A tyrosine on an exposed strand marks this site on SycE, a type III secretion chaperone from Criblamydiaceae, with hydrophobic and basic side chains lying nearby. The binder is an 87-residue miniprotein. All structures and changes in binding described here come from computation, and none has been observed in an experiment.

Target sequence: MNAQQDIKKIFHDLMTQKQGQVFLCSKDMTLRVFDDGSKLSMSCPVYFGSNYLPASVRDAIKKNPPFGSQFSLKTYFIVDEEHYRIFLNYIGSTEELTNMKFFRLMKEFEFMVEEWRIFLDEHDKQDLIYIWKNR

Starting binder sequence: GKTLELEKDEDKSEAEPKDGNVIEISFKDKKVKVFLNGKFKAQYSLKGFEDKDLDEIISKIFEDMEKDKEYEDVFDQPSNVYVKKKR

The predicted pose of the binder on its target:
Amino acid sequence: MNAQQDIKKIFHDLMTQKQGQVFLCSKDMTLRVFDDGSKLSMSCPVYFGSNYLPASVRDAIKKNPPFGSQFSLKTYFIVDEEHYRIFLNYIGSTEELTNMKFFRLMKEFEFMVEEWRIFLDEHDKQDLIYIWKNR
Amino acid sequence: GKTLELEKDEDKSEAEPKDGNVIEISFKDKKVKVFLNGKFKAQYSLKGFEDKDLDEIISKIFEDMEKDKEYEDVFDQPSNVYVKKKR
Repeated sequence: MNAQQDIKKIFHDLMTQKQGQVFLCSKDMTLRVFDDGSKLSMSCPVYFGSNYLPASVRDAIKKNPPFGSQFSLKTYFIVDEEHYRIFLNYIGSTEELTNMKFFRLMKEFEFMVEEWRIFLDEHDKQDLIYIWKNR
Repeated sequence: GKTLELEKDEDKSEAEPKDGNVIEISFKDKKVKVFLNGKFKAQYSLKGFEDKDLDEIISKIFEDMEKDKEYEDVFDQPSNVYVKKKR
């Protein structure tokens, strides 16, 4: 079974049960169906701090995304201050989701996650370079 | 106020130019506060939500916000919404 079929089966199983959560290890993604099957959420980390969240990273998530407005998904960030992590999240209705629409939704979300990871990593590196150069 | 504004430095953050809207959702003291671009907009009680997880609470808040004309245009833009989780 190829990767697309695996994902569609996972979605089908969650929708059949109308609730549940799956961690997709290869994607570092938590996929969840809740509210009696009417809602879907996806969550991926986009930044991992070791012992703090840099101001540059905190400011970067307040900027326009690095991938223009052509993407239709409305996502949001969860800032986990306790573990110094930032997650990109999606919550939306399952009402019109077919397996194919879900697969496309997930691929769009993954693209946004990757773009944010690159963007936040770039801002984090700029902070480190700044510190070294100012010494 | 009494404990009024030891955080007055945060109030100095005026309408800083932003490329989009920023919604901050803060969880504290069994309440949820929503800020739009640094300004307080709404407060929700977590009463009746004690057994709901974070996704369910956020989903409900988003549904309520989408009904409000003030937020209507915010959700039509790229994601600049973030949730601040506190213990």

That tyrosine is the target's Y76. At the start, the binder's first helix lays I58 and F62 against it, while D55 and E63 form salt bridges with the target's R32 and K39. The binder's fourth strand pairs, backbone to backbone, with the target's F77 and V79. Mutations always refer to the binder, and each trial is compared with the current lead, initially this starting design.

The first trial is E63D/D68N. E63, on the helix, pairs with the target's K39, and D68 is a loop residue with no steady target contact. Relative to the starting design, the pair is predicted to favor complex formation. D63 keeps the salt bridge with a shorter side chain, N68 stays free, and the binder's D19, G20 and V22 lose contacts with the target's K62 and N64. These contacts do not explain the gain. Both mutations are carried forward.

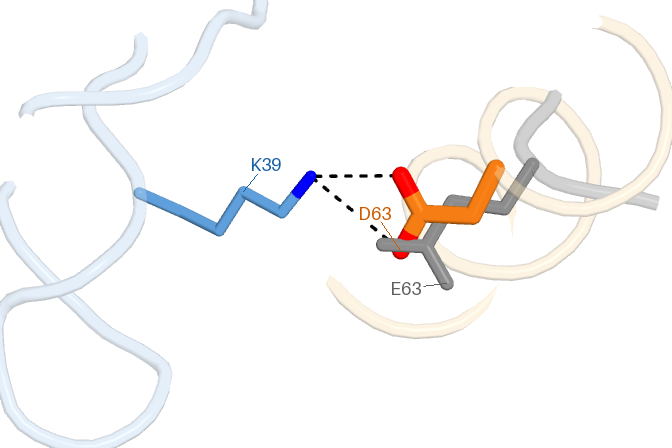
E63D beside the target's K39, with the old side chain gray, the new one orange and target residues blue. These views use one predicted model apiece and draw its polar contacts as dashes; the text counts only contacts that most of the models share.

Next comes D19E/S59Y. Loop residue D19 grazes the target's K62, and S59 on the helix rests against the target's F34. For this variant, the interface is predicted to bind far worse. No reliable pose emerges. A tyrosine may be too bulky for the serine's space, though the loop mutation could also contribute.

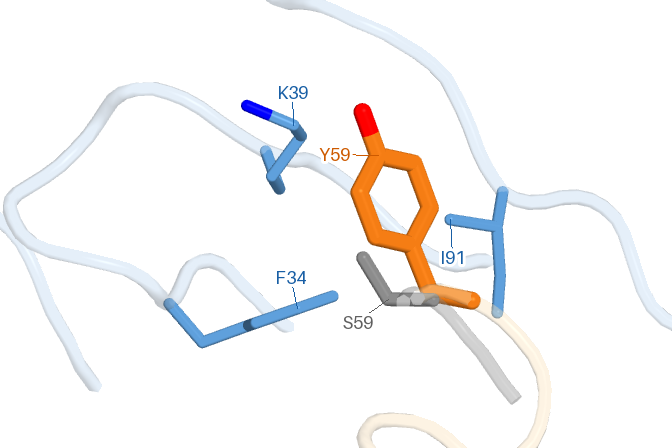
S59Y with the target's F34, K39 and I91.

In D53S/V81I, the aspartate just before the helix forms a salt bridge with the target's R32, while strand residue V81 touches the target's Y76 and pairs with F77. Introduced together, the mutations are a predicted setback for binding. S53 offers R32 only a hydrogen bond, and I81 keeps the valine's contacts, but the pose shifts. Either the lost charge pair or the extra bulk on the strand could be responsible.

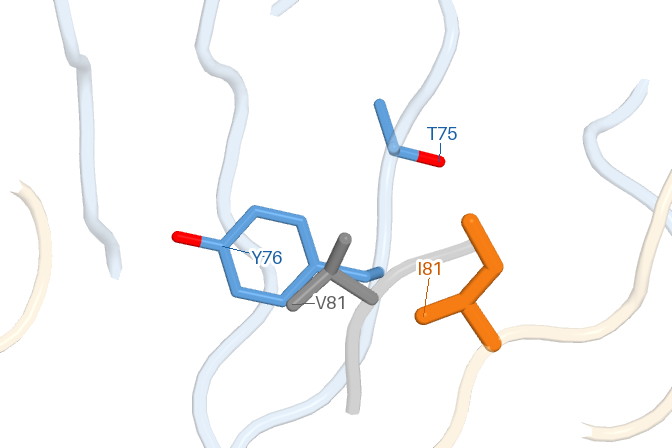
V81I near the target's T75 and Y76, with the old binder laid onto the new pose.

D55H/N80D alters both helix and strand. D55 pairs with the target's R32, hydrogen-bonds to S41 and lies against F34 and I91, whereas N80 only brushes I61, K62 and F77. Modelled binding after these mutations is much weaker, and the binder cannot be placed with confidence. Histidine lacks the negative charge that suits R32, which is a plausible cause, but N80D is not tested separately.

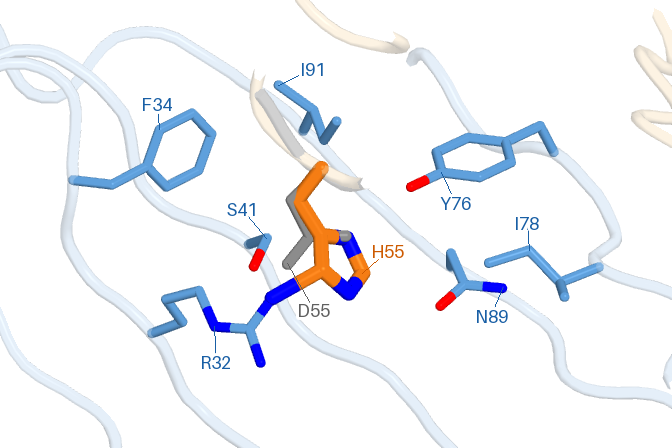
D55H among the target's R32, F34, S41, Y76, I78, N89 and I91.

D51E lengthens a loop residue that has no steady contact with the target. Against the current lead, it is computed to bind more strongly. E51 makes no steady contact either, so any effect is presumably indirect. The target's R32 trades the binder's D53 for E56 as a salt-bridge partner, the binder's D19 pairs with the target's K62, and S59 settles against the target's I91. D51E joins the current lead.

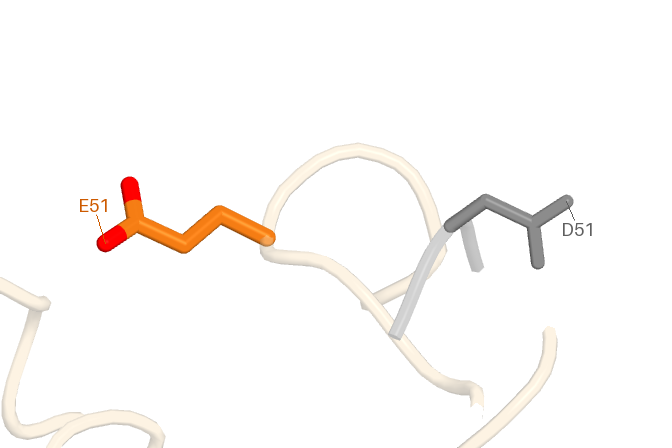
D51E, with the old binder laid onto the new pose and no target residue close enough to draw.

F62I/V81H changes residues that both lean on the target's Y76, one from the helix and one from the strand. V81 also touches the target's I78 and pairs with F77 and V79. The variant shows sharply reduced binding in the prediction, with no dependable pose. Losing an aromatic ring and adding a polar one may both spoil the hydrophobic packing around Y76.

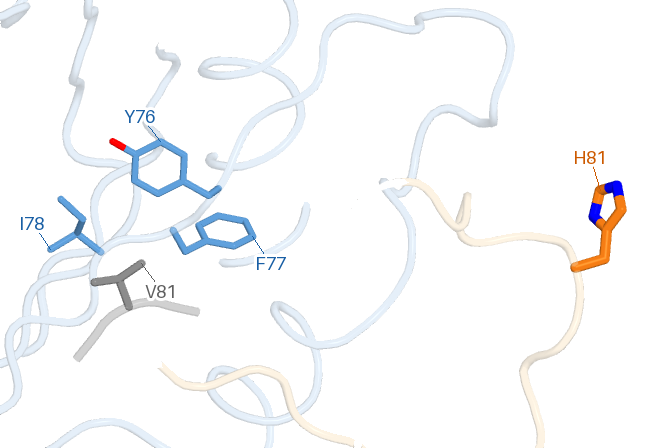
V81H with the target's Y76, F77 and I78, the variant laid onto the earlier design's pose.

In S59M/Q77M, the serine sits against the target's F34 and I91 and hydrogen-bonds to K39, while the loop glutamine skims the target's N64. Relative to the current lead, the pair seems, in the model, to disfavor complex formation. M77 has no steady contact. M59 touches F34 and K39 but cannot supply the hydroxyl's hydrogen bond, and the salt bridge from D63 to K39 disappears. The longer side chain may disturb that lysine.

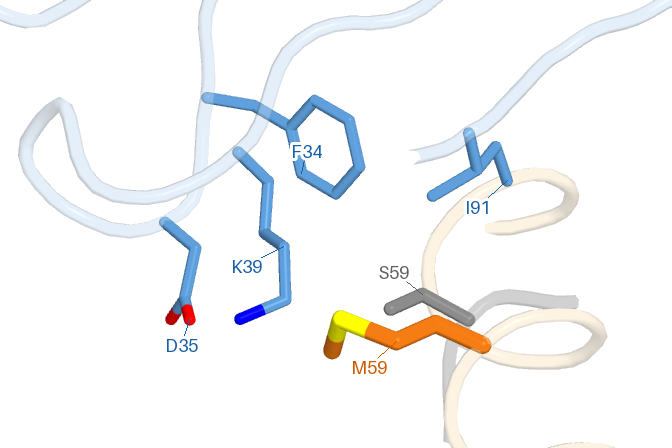
S59M with the target's F34, D35, K39 and I91.

N80L/V83M concerns the strand, where N80 rests on the target's I61 and V83 lightly touches I78 and V79. The resulting interface is expected to bind worse. Yet L80 reaches the target's I61, K62 and F77, and M83 makes a backbone hydrogen bond with V79. The contacts offer no clear explanation, a reminder that touching more of the target need not help.

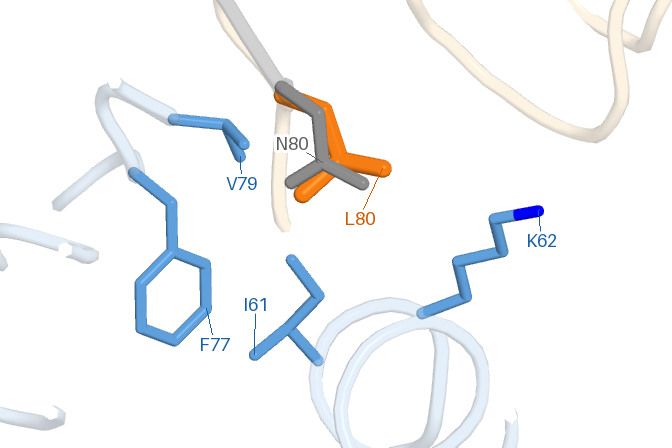
N80L with the target's I61, K62, F77 and V79.

I58Y replaces the helix isoleucine that lies against the target's Y76 and I91. In this binder, it is a large setback for predicted binding. Y58 keeps Y76 but touches I78 in place of I91, the pose shifts, and the binder's D19 loses its salt bridge with the target's K62. The ring, or its hydroxyl, probably fits this space poorly.

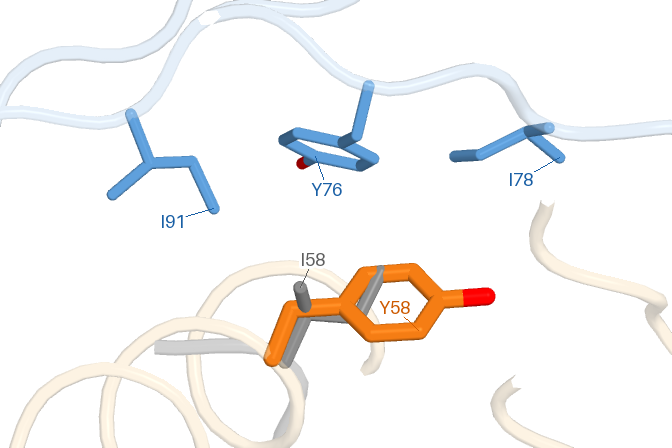
I58Y with the target's Y76, I78 and I91.

I58F puts a ring without the hydroxyl at that same position between the target's Y76 and I91. Computed binding is much weaker than the current lead's. F58 also exchanges I91 for I78, and the binder's V81 loses its backbone pairing with the target's F77. Since both aromatics fare badly, the ring's size and shape look like the problem, more than the hydroxyl.

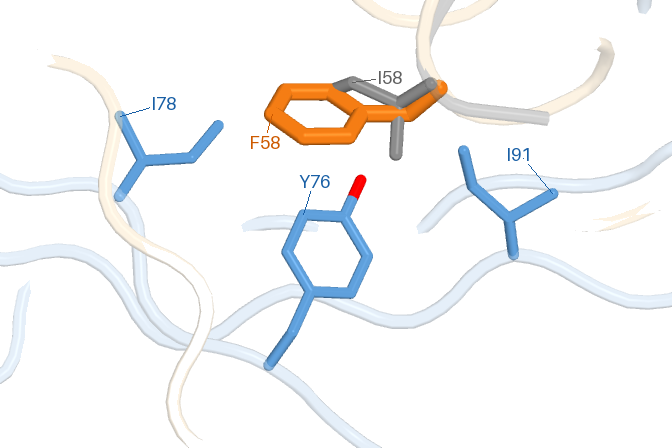
I58F with the target's Y76, I78 and I91.

In L54W/Y82F, the helix leucine just reaches the target's I78, and the strand tyrosine lies on the target's V79 and E81. Compared with the current lead, predicted binding is weaker. W54 rests more fully on I78, while F82 moves to the target's I61, K62 and F77. That move may reflect a less favorable seating of the strand, but the two effects cannot be separated.

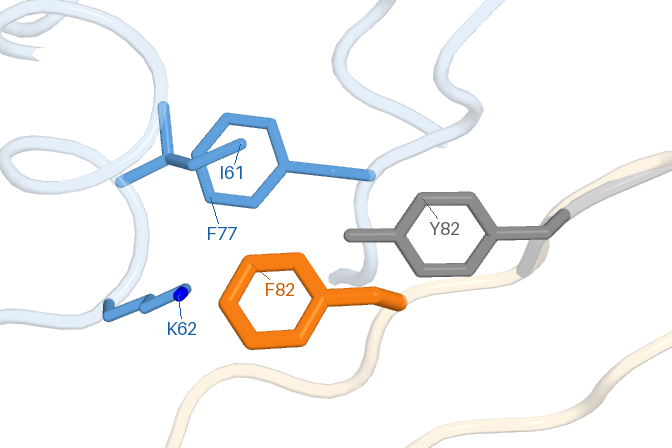
Y82F with the target's I61, K62 and F77, the old binder laid onto the new pose.

V83A trims a strand residue that makes only glancing contact with the target's I78 and V79. The variant shows greatly reduced binding in the model, and no trustworthy pose is found. Such light contacts hardly account for this. Valine favors strand structure more than alanine does, so it may help hold the binder's pairing edge in shape.

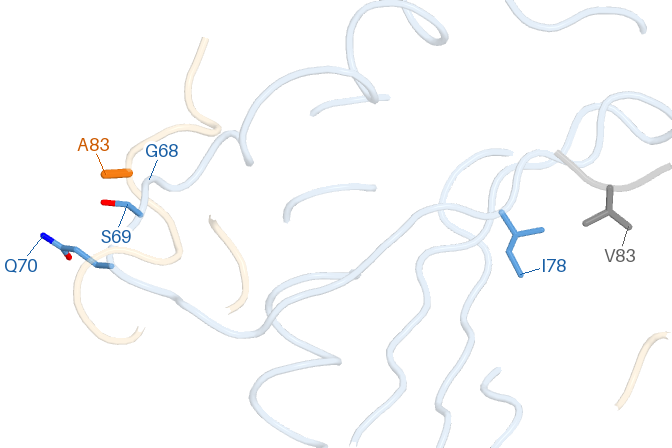
V83A with the target's G68, S69, Q70 and I78, the variant laid onto the earlier design's pose.

I58A/S59D changes neighbors on the helix. I58 touches the target's Y76 and I91, and S59 touches F34 and I91 while hydrogen-bonding to K39. Relative to the current lead, the pair is predicted to disfavor complex formation strongly. A58 retains only Y76. D59 gains a salt bridge with K39 but sits near the target's like-charged D35. An underfilled hydrophobic space, charge repulsion or both could outweigh the new bridge.

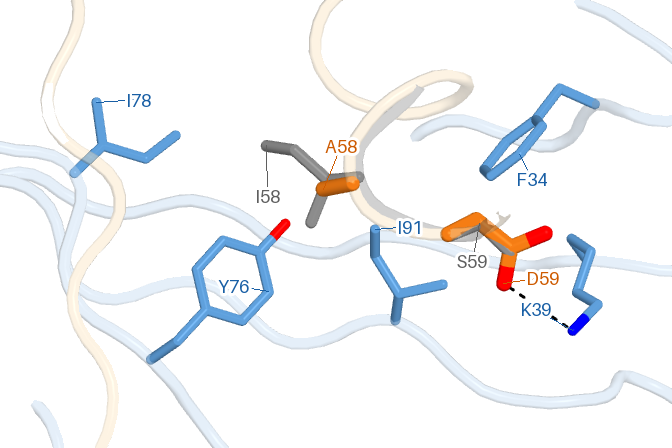
S59D and I58A with the target's F34, K39, Y76, I78 and I91.

F40Y/S79I involves F40, on the third strand with no steady target contact, and S79, on the fourth, whose backbone pairs with the target's F77. For this variant, the interface is predicted to bind far better. I79 keeps the pairing and adds packing against the target's Y76. The binder's D76 gains a backbone hydrogen bond to the target's N64, and P78 meets the target's K62. A strand-favoring hydrophobic residue beside Y76 is the likelier cause, although Y40, still without steady contact, may contribute. Both mutations enter the current lead.

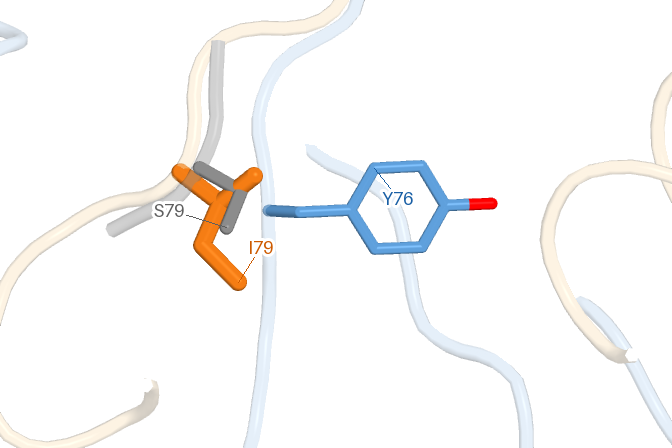
S79I beside the target's Y76.

In E56Q/D76S, the helix glutamate pairs with the target's R32 and touches F34, and the loop aspartate has that backbone hydrogen bond to N64. Together, the mutations are roughly neutral for predicted binding. S76 keeps the backbone bond, while Q56 gives up the salt bridge and only grazes F34. The bridge appears dispensable, perhaps because the binder's D55 also serves R32. The current lead stays as it is.

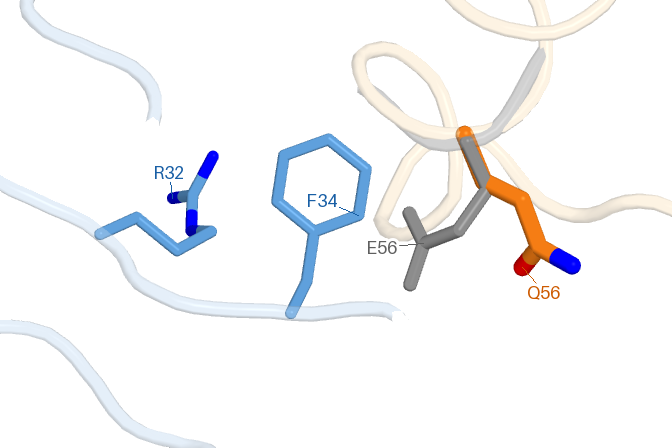
E56Q with the target's R32 and F34.

F62Y/Y82R alters the helix phenylalanine resting on the target's Y76 and the strand tyrosine lying on V79 and E81. Modelled binding afterward is much weaker. Y62 still touches Y76, but R82 loses the tyrosine's packing and comes near the target's positively charged K62. The binder's E56 leaves R32 and approaches the target's D35, and D76 and P78 lose hold of the target's N64. These repulsions and losses plausibly outweigh a new salt bridge from the binder's E66 to the target's K74.

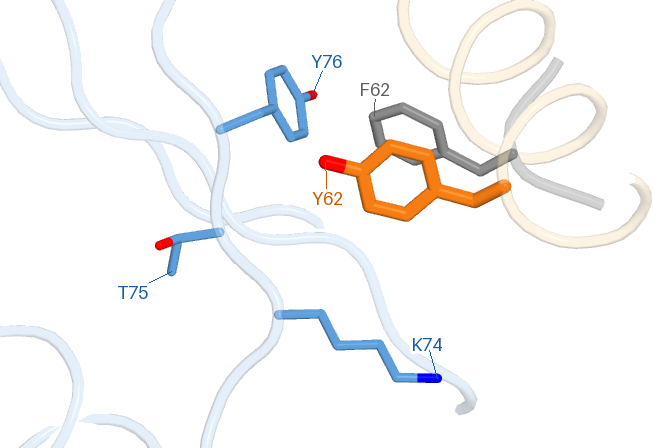
F62Y with the target's K74, T75 and Y76.

The best design overall carries F40Y/D51E/E63D/D68N/S79I. It has a confidently modelled interface and is predicted to bind far better than the starting design.

Final binder sequence: GKTLELEKDEDKSEAEPKDGNVIEISFKDKKVKVFLNGKYKAQYSLKGFEEKDLDEIISKIFDDMEKNKEYEDVFDQPINVYVKKKR

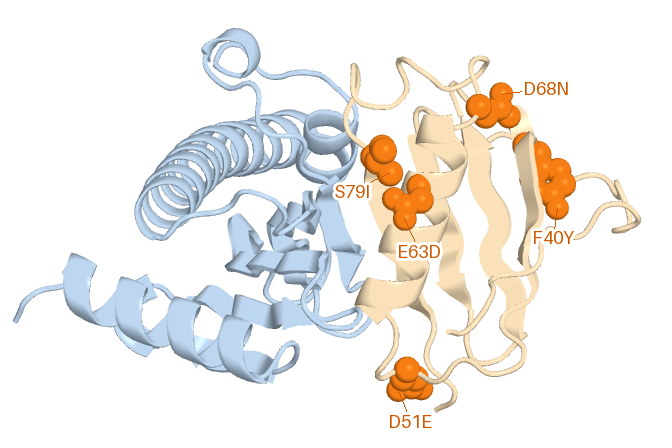
The final complex, with the target pale blue, the binder pale orange and side chains that differ from the start as orange spheres.

The predictions favor a binder that surrounds the target's Y76 with well-fitted hydrophobic side chains: isoleucine at 58, phenylalanine at 62, isoleucine at 79 and valine at 81. They also favor a strand that pairs with the target's F77 and V79, keeping tyrosine at binder position 82 and valine at 83. On the helix, they favor aspartates at 55 and 63 for the target's R32 and K39, and a small, neutral serine at 59, while the charge at 56 seems optional.

The clearest things to avoid, because single mutations test them, are aromatic rings at 58 and alanine at 83. Paired mutations argue more tentatively against bulk or negative charge at 59, histidine at 55 or 81, and arginine at 82 near the target's K62.